# A nanobody against Sandaracinus amylolyticus thioredoxin

The nanobody covers a patch of Sandaracinus amylolyticus thioredoxin where the C-terminal helix lies against the β-sheet. Valine, leucine, tryptophan and methionine side chains make a hydrophobic surface there, bordered by glutamines and glutamates. All structures and binding effects here are computed, and would need experiments to confirm them.

Target sequence: MRLLDRLFGAREKVIPERVRDVDAYERLVVRSERPVIVDVWSATCAPCKKLEPVLIEVATRYADRVRVVEIGTADCDPRLLAKLDVRATPTLIVVKDGEELGRQTGWRPVEWFEQMIEAELGG

Starting nanobody: QVQLVESGGGLVQPGGRLRLSCAASGFTGDIDSMQWYRQSPGTERELVAAIFYHLERIDYGDSVKGRFTISRDNAKTTVYLEMNSLKPEDTATYYCSAFSDGETYWGRGTQVTVSS

This is the structural model for those sequences.
């Protein structure tokens, strides 16, 4: 049972931060003290639009456990995209202590993120 | 009625191979990850291998990398450990574990003995 969902429904929302270049990626993702969920999205991607509210909820509910960032394929430095080697959108990349733990494509519900955070990011 | 049942342990000569199985049953929620641990008398339990289902990631303990392979059969909720190039130092009780619904579950263990 997820009692925390009910307790945090009135919390101030945490909006995922936009990352636009390699320097910001290094600072906000690679050097982050918390694990980072990276959402690589594109403007013409319907599943990406559906994922946005899910990621706001995850970022808000798990603000003390993870950071969520967003990288738009049309509005970031092409060198960052080349570095990430993303082949489809949305792509979710999970980074902990500077190491990519894994990635998945496609839309995911809040429950997927909860299970992943609990099982794979510590606890 | 959650159960994790290990099998496949036994006595084998150095350089030999074994395949361990862990059959999971009775889980009401999704299994998020499964692991193999081992323990010799007088030591702490040591992670051997882990498979994480959400990010589809596999980790190995340093002492077994390149010799052991973890895998799964989704249709039967079974995880396997293929053990090759076995050494006397691999002698231990091997335990299966699973993480589900925020809880860790353990099997009873299976003995692996590597001896001439």

Numbering runs sequentially along each chain and follows no antibody scheme. In the starting model, the binder's CDR2 reaches both the strands and the helix, while CDR1 and CDR3 meet only the helix. Each variant is made from the best design so far, the incumbent, and compared with it.

Variant 1. H54P and F99Y alter CDR2 and CDR3. His54 lies against the target's Trp112, Gln115 and Met116, hydrogen-bonding to Gln115 and, through its backbone, to Gln104 and Glu120. Phe99 rests on the target's Glu118 and Ala119. The model says the pair greatly weakens the interface, and it cannot place the binder reliably. Proline removes a ring and a backbone NH while tyrosine adds a hydroxyl, and either could be responsible.

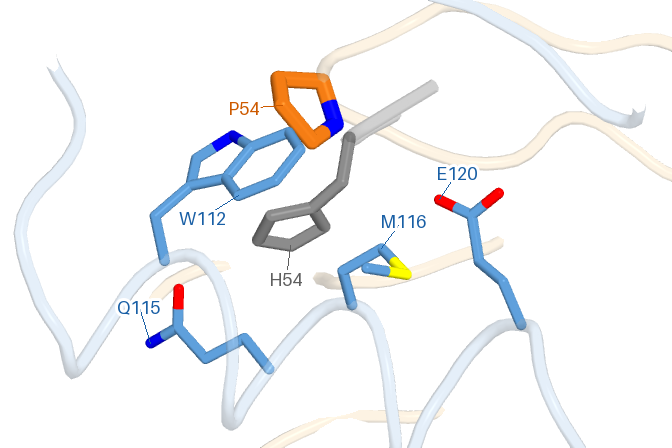
H54P beside target Trp112, Gln115, Met116 and Glu120, with the old side chain gray, the new one orange and the target's residues blue. Each close-up shows one of several predicted models, with close polar atoms joined by dashes; only those that persist from model to model count as bonds in the text.

Variant 2. Y53D replaces a CDR2 tyrosine that only grazes the target's Glu120, and F99W enlarges the ring on its Glu118 and Ala119. Here the mutations sharply lower predicted binding, and no dependable complex emerges. Aspartate may be repelled by Glu120, or tryptophan may be too bulky against the helix.

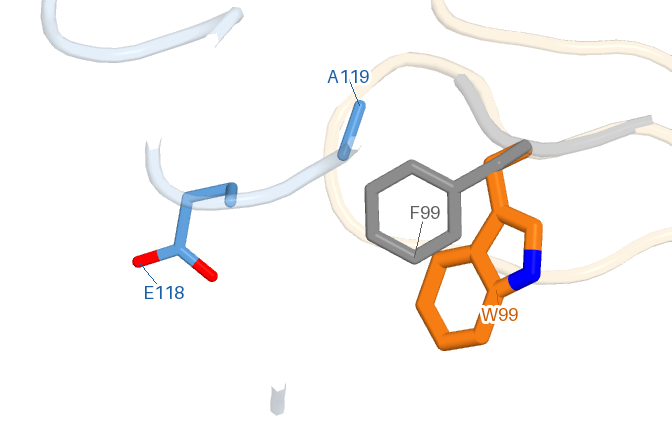
F99W with target Glu118 and Ala119.

Variant 3. S33R lengthens a CDR1 serine that has no regular contact with the target, while H54P again removes the histidine from the target's Trp112, Gln115 and Met116. Basically, the pair pushes predicted binding far downward. The binder's placement is uncertain, so there are no contacts to explain the loss.

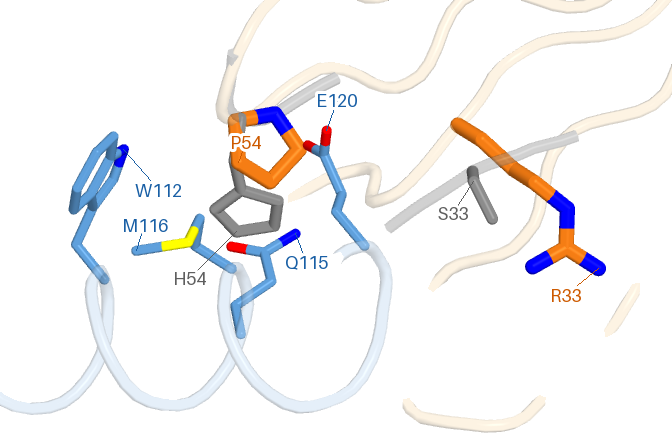
H54P and S33R with target Trp112, Gln115, Met116 and Glu120.

Variant 4. D30V changes a CDR1 aspartate that brushes the target's Gln115, and L55H changes a CDR2 leucine. Leu55 sits among the target's Val94, Leu101, Gly102, Trp112, Met116 and Glu120, with its backbone hydrogen-bonded to Glu120. For modelled binding, the combination is highly detrimental, leaving no trustworthy arrangement. A polar imidazole plausibly suits this greasy hollow poorly.

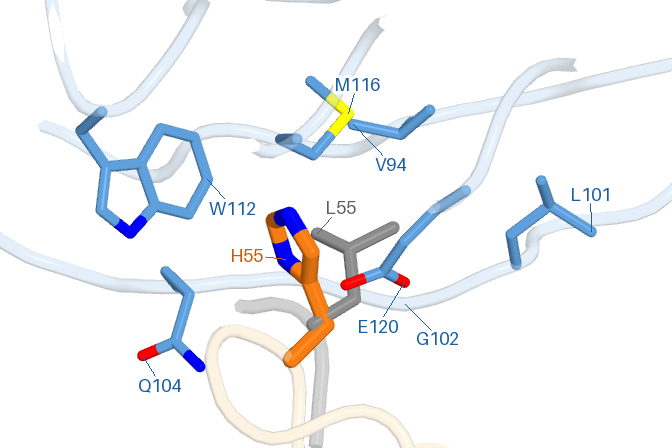
L55H with target Val94, Leu101, Trp112 and Met116.

Variant 5. D32K reverses the charge of a CDR1 residue lying on the target's Ala119, and F99L takes the aromatic ring off its Glu118 and Ala119. With these mutations, the binder is predicted to hold the target far less firmly, in no well-defined position. Any attraction of lysine to the acidic helix may be outweighed by the loss of phenylalanine's flat face.

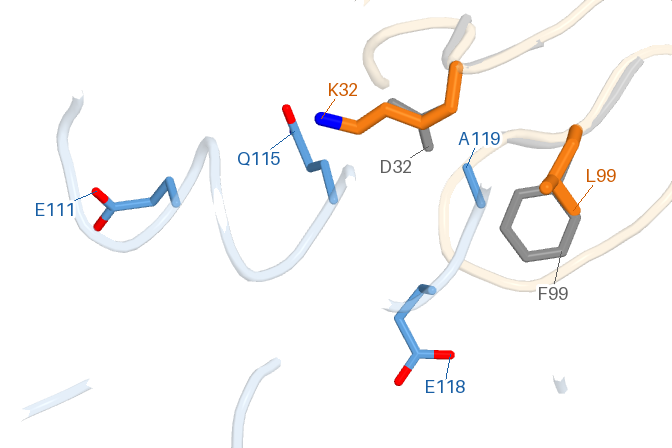
F99L and D32K with target Glu111, Gln115, Glu118 and Ala119.

Variant 6. F52Y adds a hydroxyl to the CDR2 ring against the target's Glu120, and R57L replaces the CDR2 arginine lying along its Leu101. Swapping these in is expected to leave a much weaker binder, and the complex is no longer clearly defined. Leucine ought to suit Leu101, so the cost may lie in removing a positive charge near an acidic surface, or in crowding by the hydroxyl.

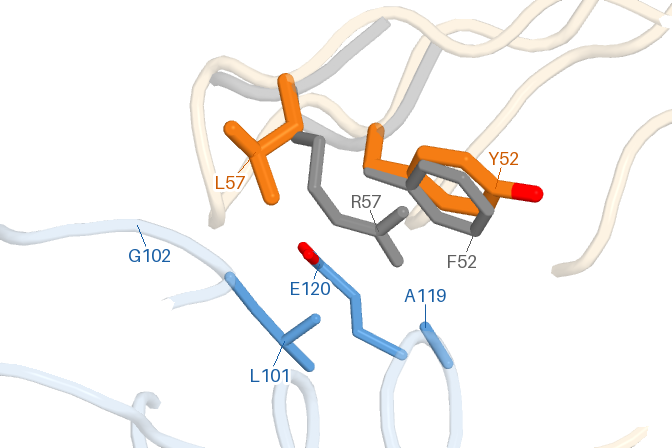
F52Y and R57L with target Leu101, Gly102, Ala119 and Glu120.

Variant 7. L55Y puts a phenol where leucine meets the target's Val94, Trp112 and Met116, and E56S shortens a CDR2 glutamate that just reaches its Gln104. The model has the pair weakening the interface severely, with no convincing binding mode. Tyrosine may be too large for the space between helix and sheet.

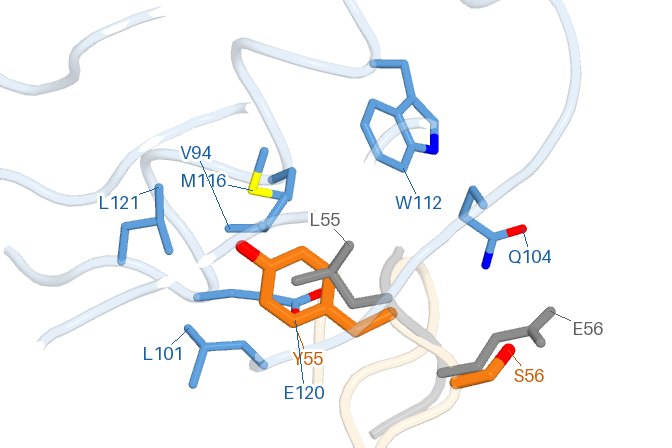
L55Y and E56S with target Val94, Gln104, Trp112 and Met116.

Variant 8. D32I makes the residue on the target's Ala119 hydrophobic, and L55P replaces the leucine spanning its helix and strands. Here computed binding drops steeply, and the binder finds no reliable seat. Proline has neither leucine's reach nor its backbone NH, which could mask whatever isoleucine contributes.

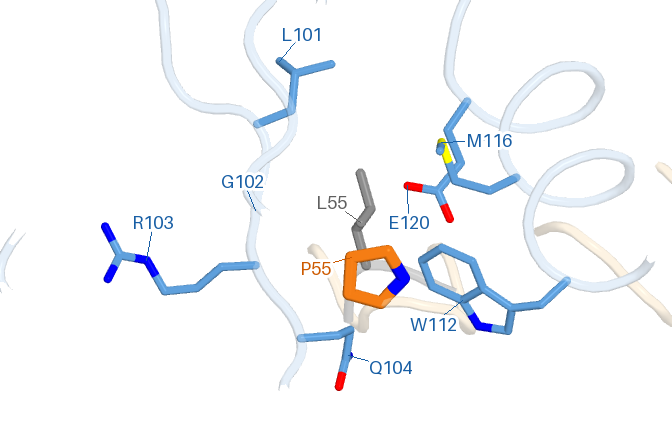
L55P with target Leu101, Gly102, Trp112, Met116 and Glu120.

Variant 9. D30H alters the glancing contact with the target's Gln115, and L55I puts an isomer of leucine against its Val94, Trp112 and Met116. In short, the pair drives predicted binding a long way down and leaves the geometry unresolved. Isoleucine branches nearer the backbone, so shape may matter as well as hydrophobicity, although the new histidine could also be at fault.

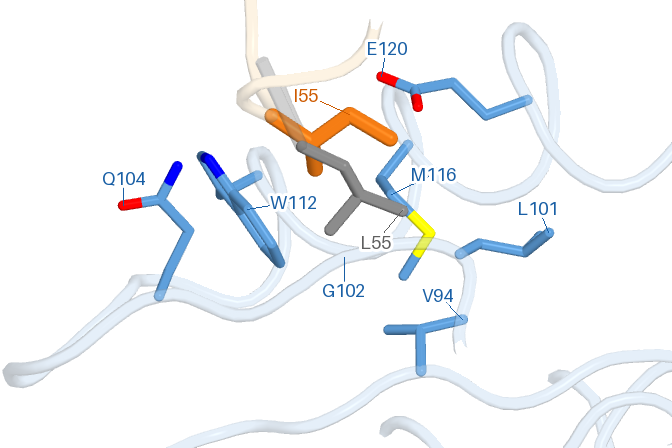
L55I with target Val94, Leu101, Trp112 and Met116.

Variant 10. Y53F removes the hydroxyl from the tyrosine skimming the target's Glu120, and H54K puts lysine where histidine meets its Trp112, Gln115 and Met116. For predicted binding, this is strongly detrimental. The model settles on no clear complex, and the cause remains open.

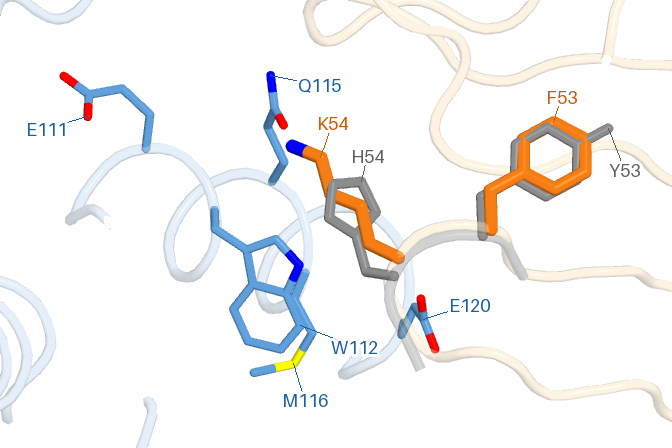
H54K and Y53F with target Trp112, Gln115, Met116 and Glu120.

Variant 11. D32L replaces the aspartate on the target's Ala119, and H54P replaces the histidine hydrogen-bonded to its Gln115. With both, the binder is predicted to hold the target far more firmly, and this becomes the incumbent. Leu32 touches Gln115 as well as Ala119. Pro54 lies against the target's Trp112, Met116 and Glu120 and keeps the backbone bond to Gln104, while the binder's Arg57 gains a salt bridge to Glu120. Leucine probably suits the small, nonpolar Ala119 better than a carboxylate does. Since H54P also appears in two losing variants, its effect seems to depend on its partner, but neither mutation is tested alone.

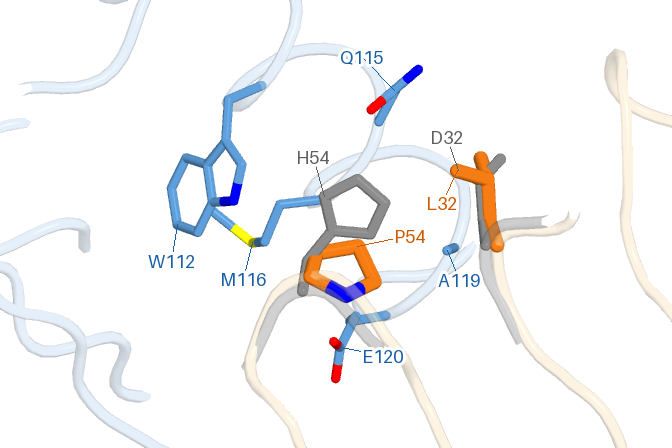
H54P and D32L with target Trp112, Gln115, Met116, Ala119 and Glu120.

Variant 12. L55F and R57I are made with Leu32 and Pro54 in place. Leu55 now contacts the target's Val94, Gly102, Trp112, Met116 and Glu120, and Arg57 lies on its Leu101 while pairing with Glu120. Swapping in the two should, by the prediction, leave a far weaker binder, with no credible docking. Isoleucine cannot form the salt bridge, and phenylalanine may overfill the hollow.

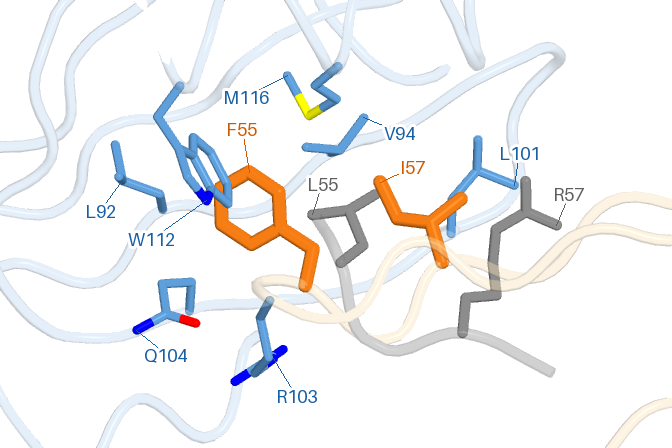
L55F and R57I with target Val94, Leu101, Trp112 and Met116.

Variant 13. F52L replaces the ring on the target's Glu120, and P54L replaces the proline on its Trp112, Met116 and Glu120. The model says the pair weakens the interface, though the complex stays defined. Leu52 still touches Glu120. Leu54 meets Trp112, Gln115 and Met116, and its backbone bonds to the target's Gln104 and Glu120. These contacts do not readily explain the decline, but losing the broad ring or proline's rigidity might contribute.

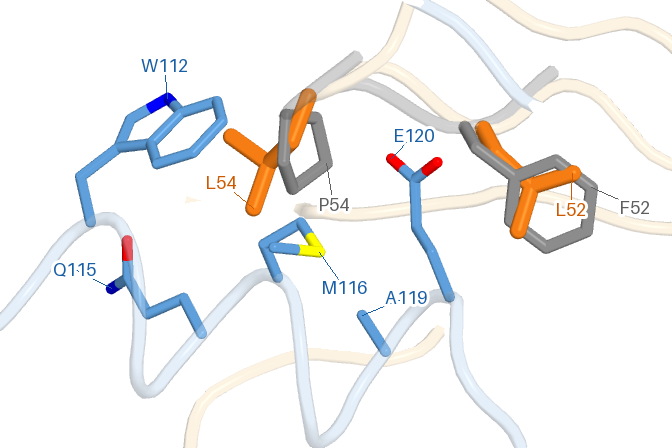
P54L and F52L with target Trp112, Gln115, Met116 and Glu120.

Variant 14. D30V removes an aspartate that, in this incumbent, hydrogen-bonds to the target's Gln115, and L55S shrinks the leucine against its Val94, Trp112 and Met116. Here the mutations lower modelled binding drastically, and the binder's position becomes doubtful. Serine would probably leave the hydrophobic hollow unfilled, and valine's side chain cannot hydrogen-bond.

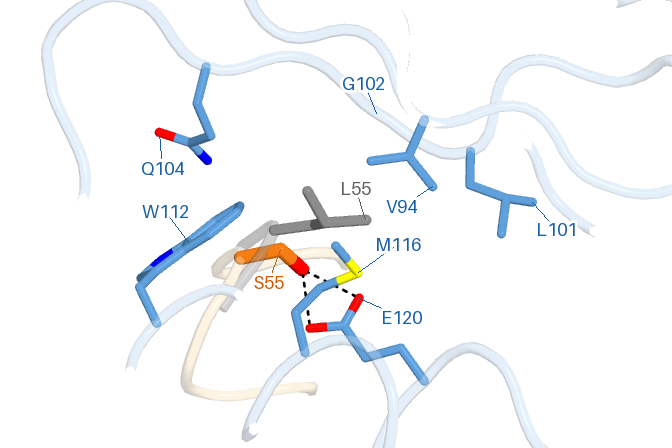
L55S with target Val94, Leu101, Trp112 and Met116.

Variant 15. S33R replaces the serine that still makes no consistent contact, and P54K replaces the proline on the target's Trp112, Met116 and Glu120. Basically, the pair pushes predicted binding far upward, and both mutations join Leu32 in a new incumbent. Arg33 hydrogen-bonds to the backbone of the target's Ala119. Lys54 runs along Trp112, Gln115 and Met116 of the target, bonding to Gln115 and, through its backbone, to Gln104 and Glu120, much as histidine does in the starting design. Long, positive side chains plausibly suit this acidic helix. Each mutation also appears in a losing variant carrying Asp32, so the surrounding residues seem to matter.

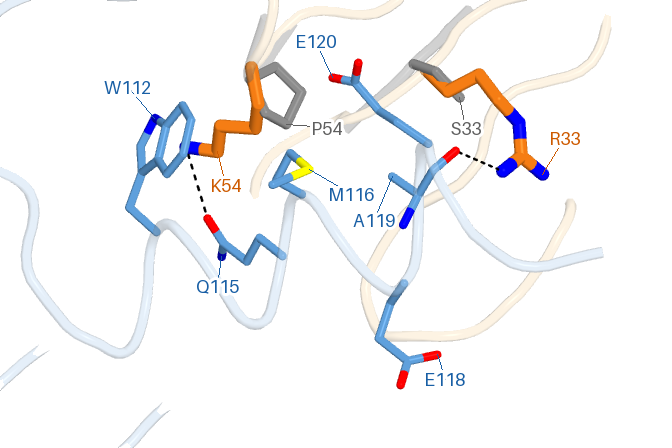
P54K and S33R with target Trp112, Gln115, Met116, Ala119 and Glu120.

Variant 16. L32Q makes the residue on the target's Gln115 and Ala119 polar, and F99Y adds a hydroxyl to the ring on its Glu118 and Ala119. For computed binding, the pair is very detrimental. Gln32 keeps both neighbours, but Tyr99 loses Glu118. The binder's Leu55 also parts from the target's Trp112, and its Arg57 loses the salt bridge. New contacts with the target's Glu120, from the binder's Tyr53 backbone and Lys54, apparently do not compensate. Added polarity at the rim may shift the binder enough to disturb the centre.

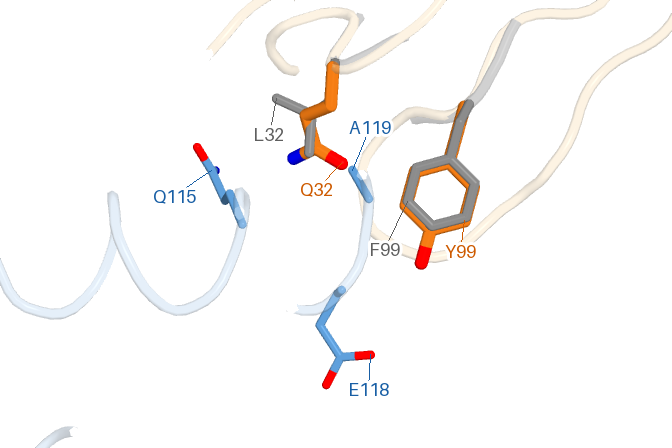
L32Q and F99Y with target Gln115, Glu118 and Ala119.

Variant 17. R33P removes the arginine bonded to the backbone of the target's Ala119. R57N removes the one that lies on its Leu101 and now engages Glu120 through both a salt bridge and a hydrogen bond to that residue's backbone. Swapping these in is expected to leave a much weaker binder, and no reliable complex remains. Neither replacement has arginine's reach or charge, and proline may also distort CDR1.

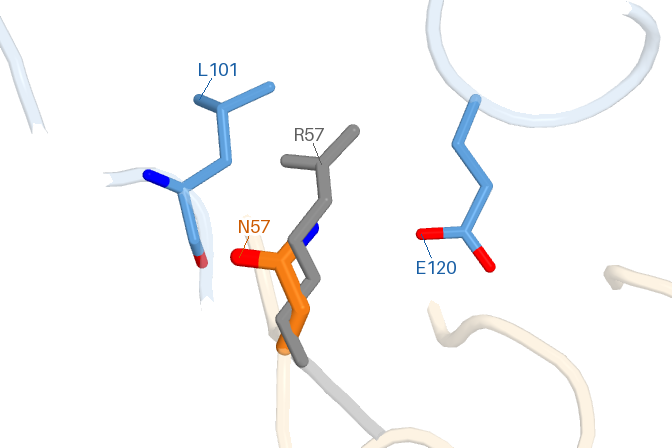
R57N with target Leu101 and Glu120.

The best design overall is variant 15, which differs from the start by D32L, S33R and H54K. It is predicted to bind far better than the starting nanobody, and its interface is modelled with confidence.

Final nanobody: QVQLVESGGGLVQPGGRLRLSCAASGFTGDILRMQWYRQSPGTERELVAAIFYKLERIDYGDSVKGRFTISRDNAKTTVYLEMNSLKPEDTATYYCSAFSDGETYWGRGTQVTVSS

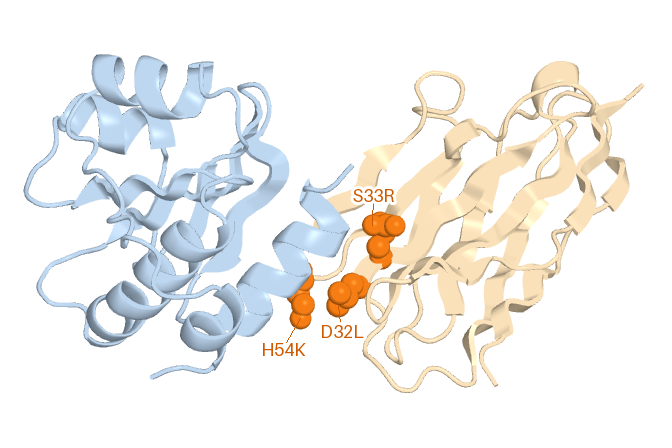
The whole final complex, with the target pale blue, the binder pale orange and the side chains that differ from the start as orange spheres.

The predictions favor a binder anchored by CDR2 between the target's helix and sheet. Leu55 sits at the centre, against the target's Val94, Trp112 and Met116. Every variant that replaces it, whether with a polar, aromatic, cyclic or β-branched residue, fares far worse. Beside it, Lys54 offers a long aliphatic stem and a hydrogen bond to the target's Gln115, although proline also serves there in one setting. The binder's Phe52 and Arg57 meet the target's Glu120 with a flat ring and a positive charge.

Along the helix, the predictions favor a hydrophobic leucine at binder position 32, an arginine at 33 that reaches the backbone of the target's Ala119, and a plain phenylalanine at 99. They argue against reshaping Leu55, removing the charge at 57, or exchanging either phenylalanine. Because every variant carries two mutations, these preferences are inferences, best supported as a set: Leu32, Arg33 and Lys54 together, with the rest of the interface preserved.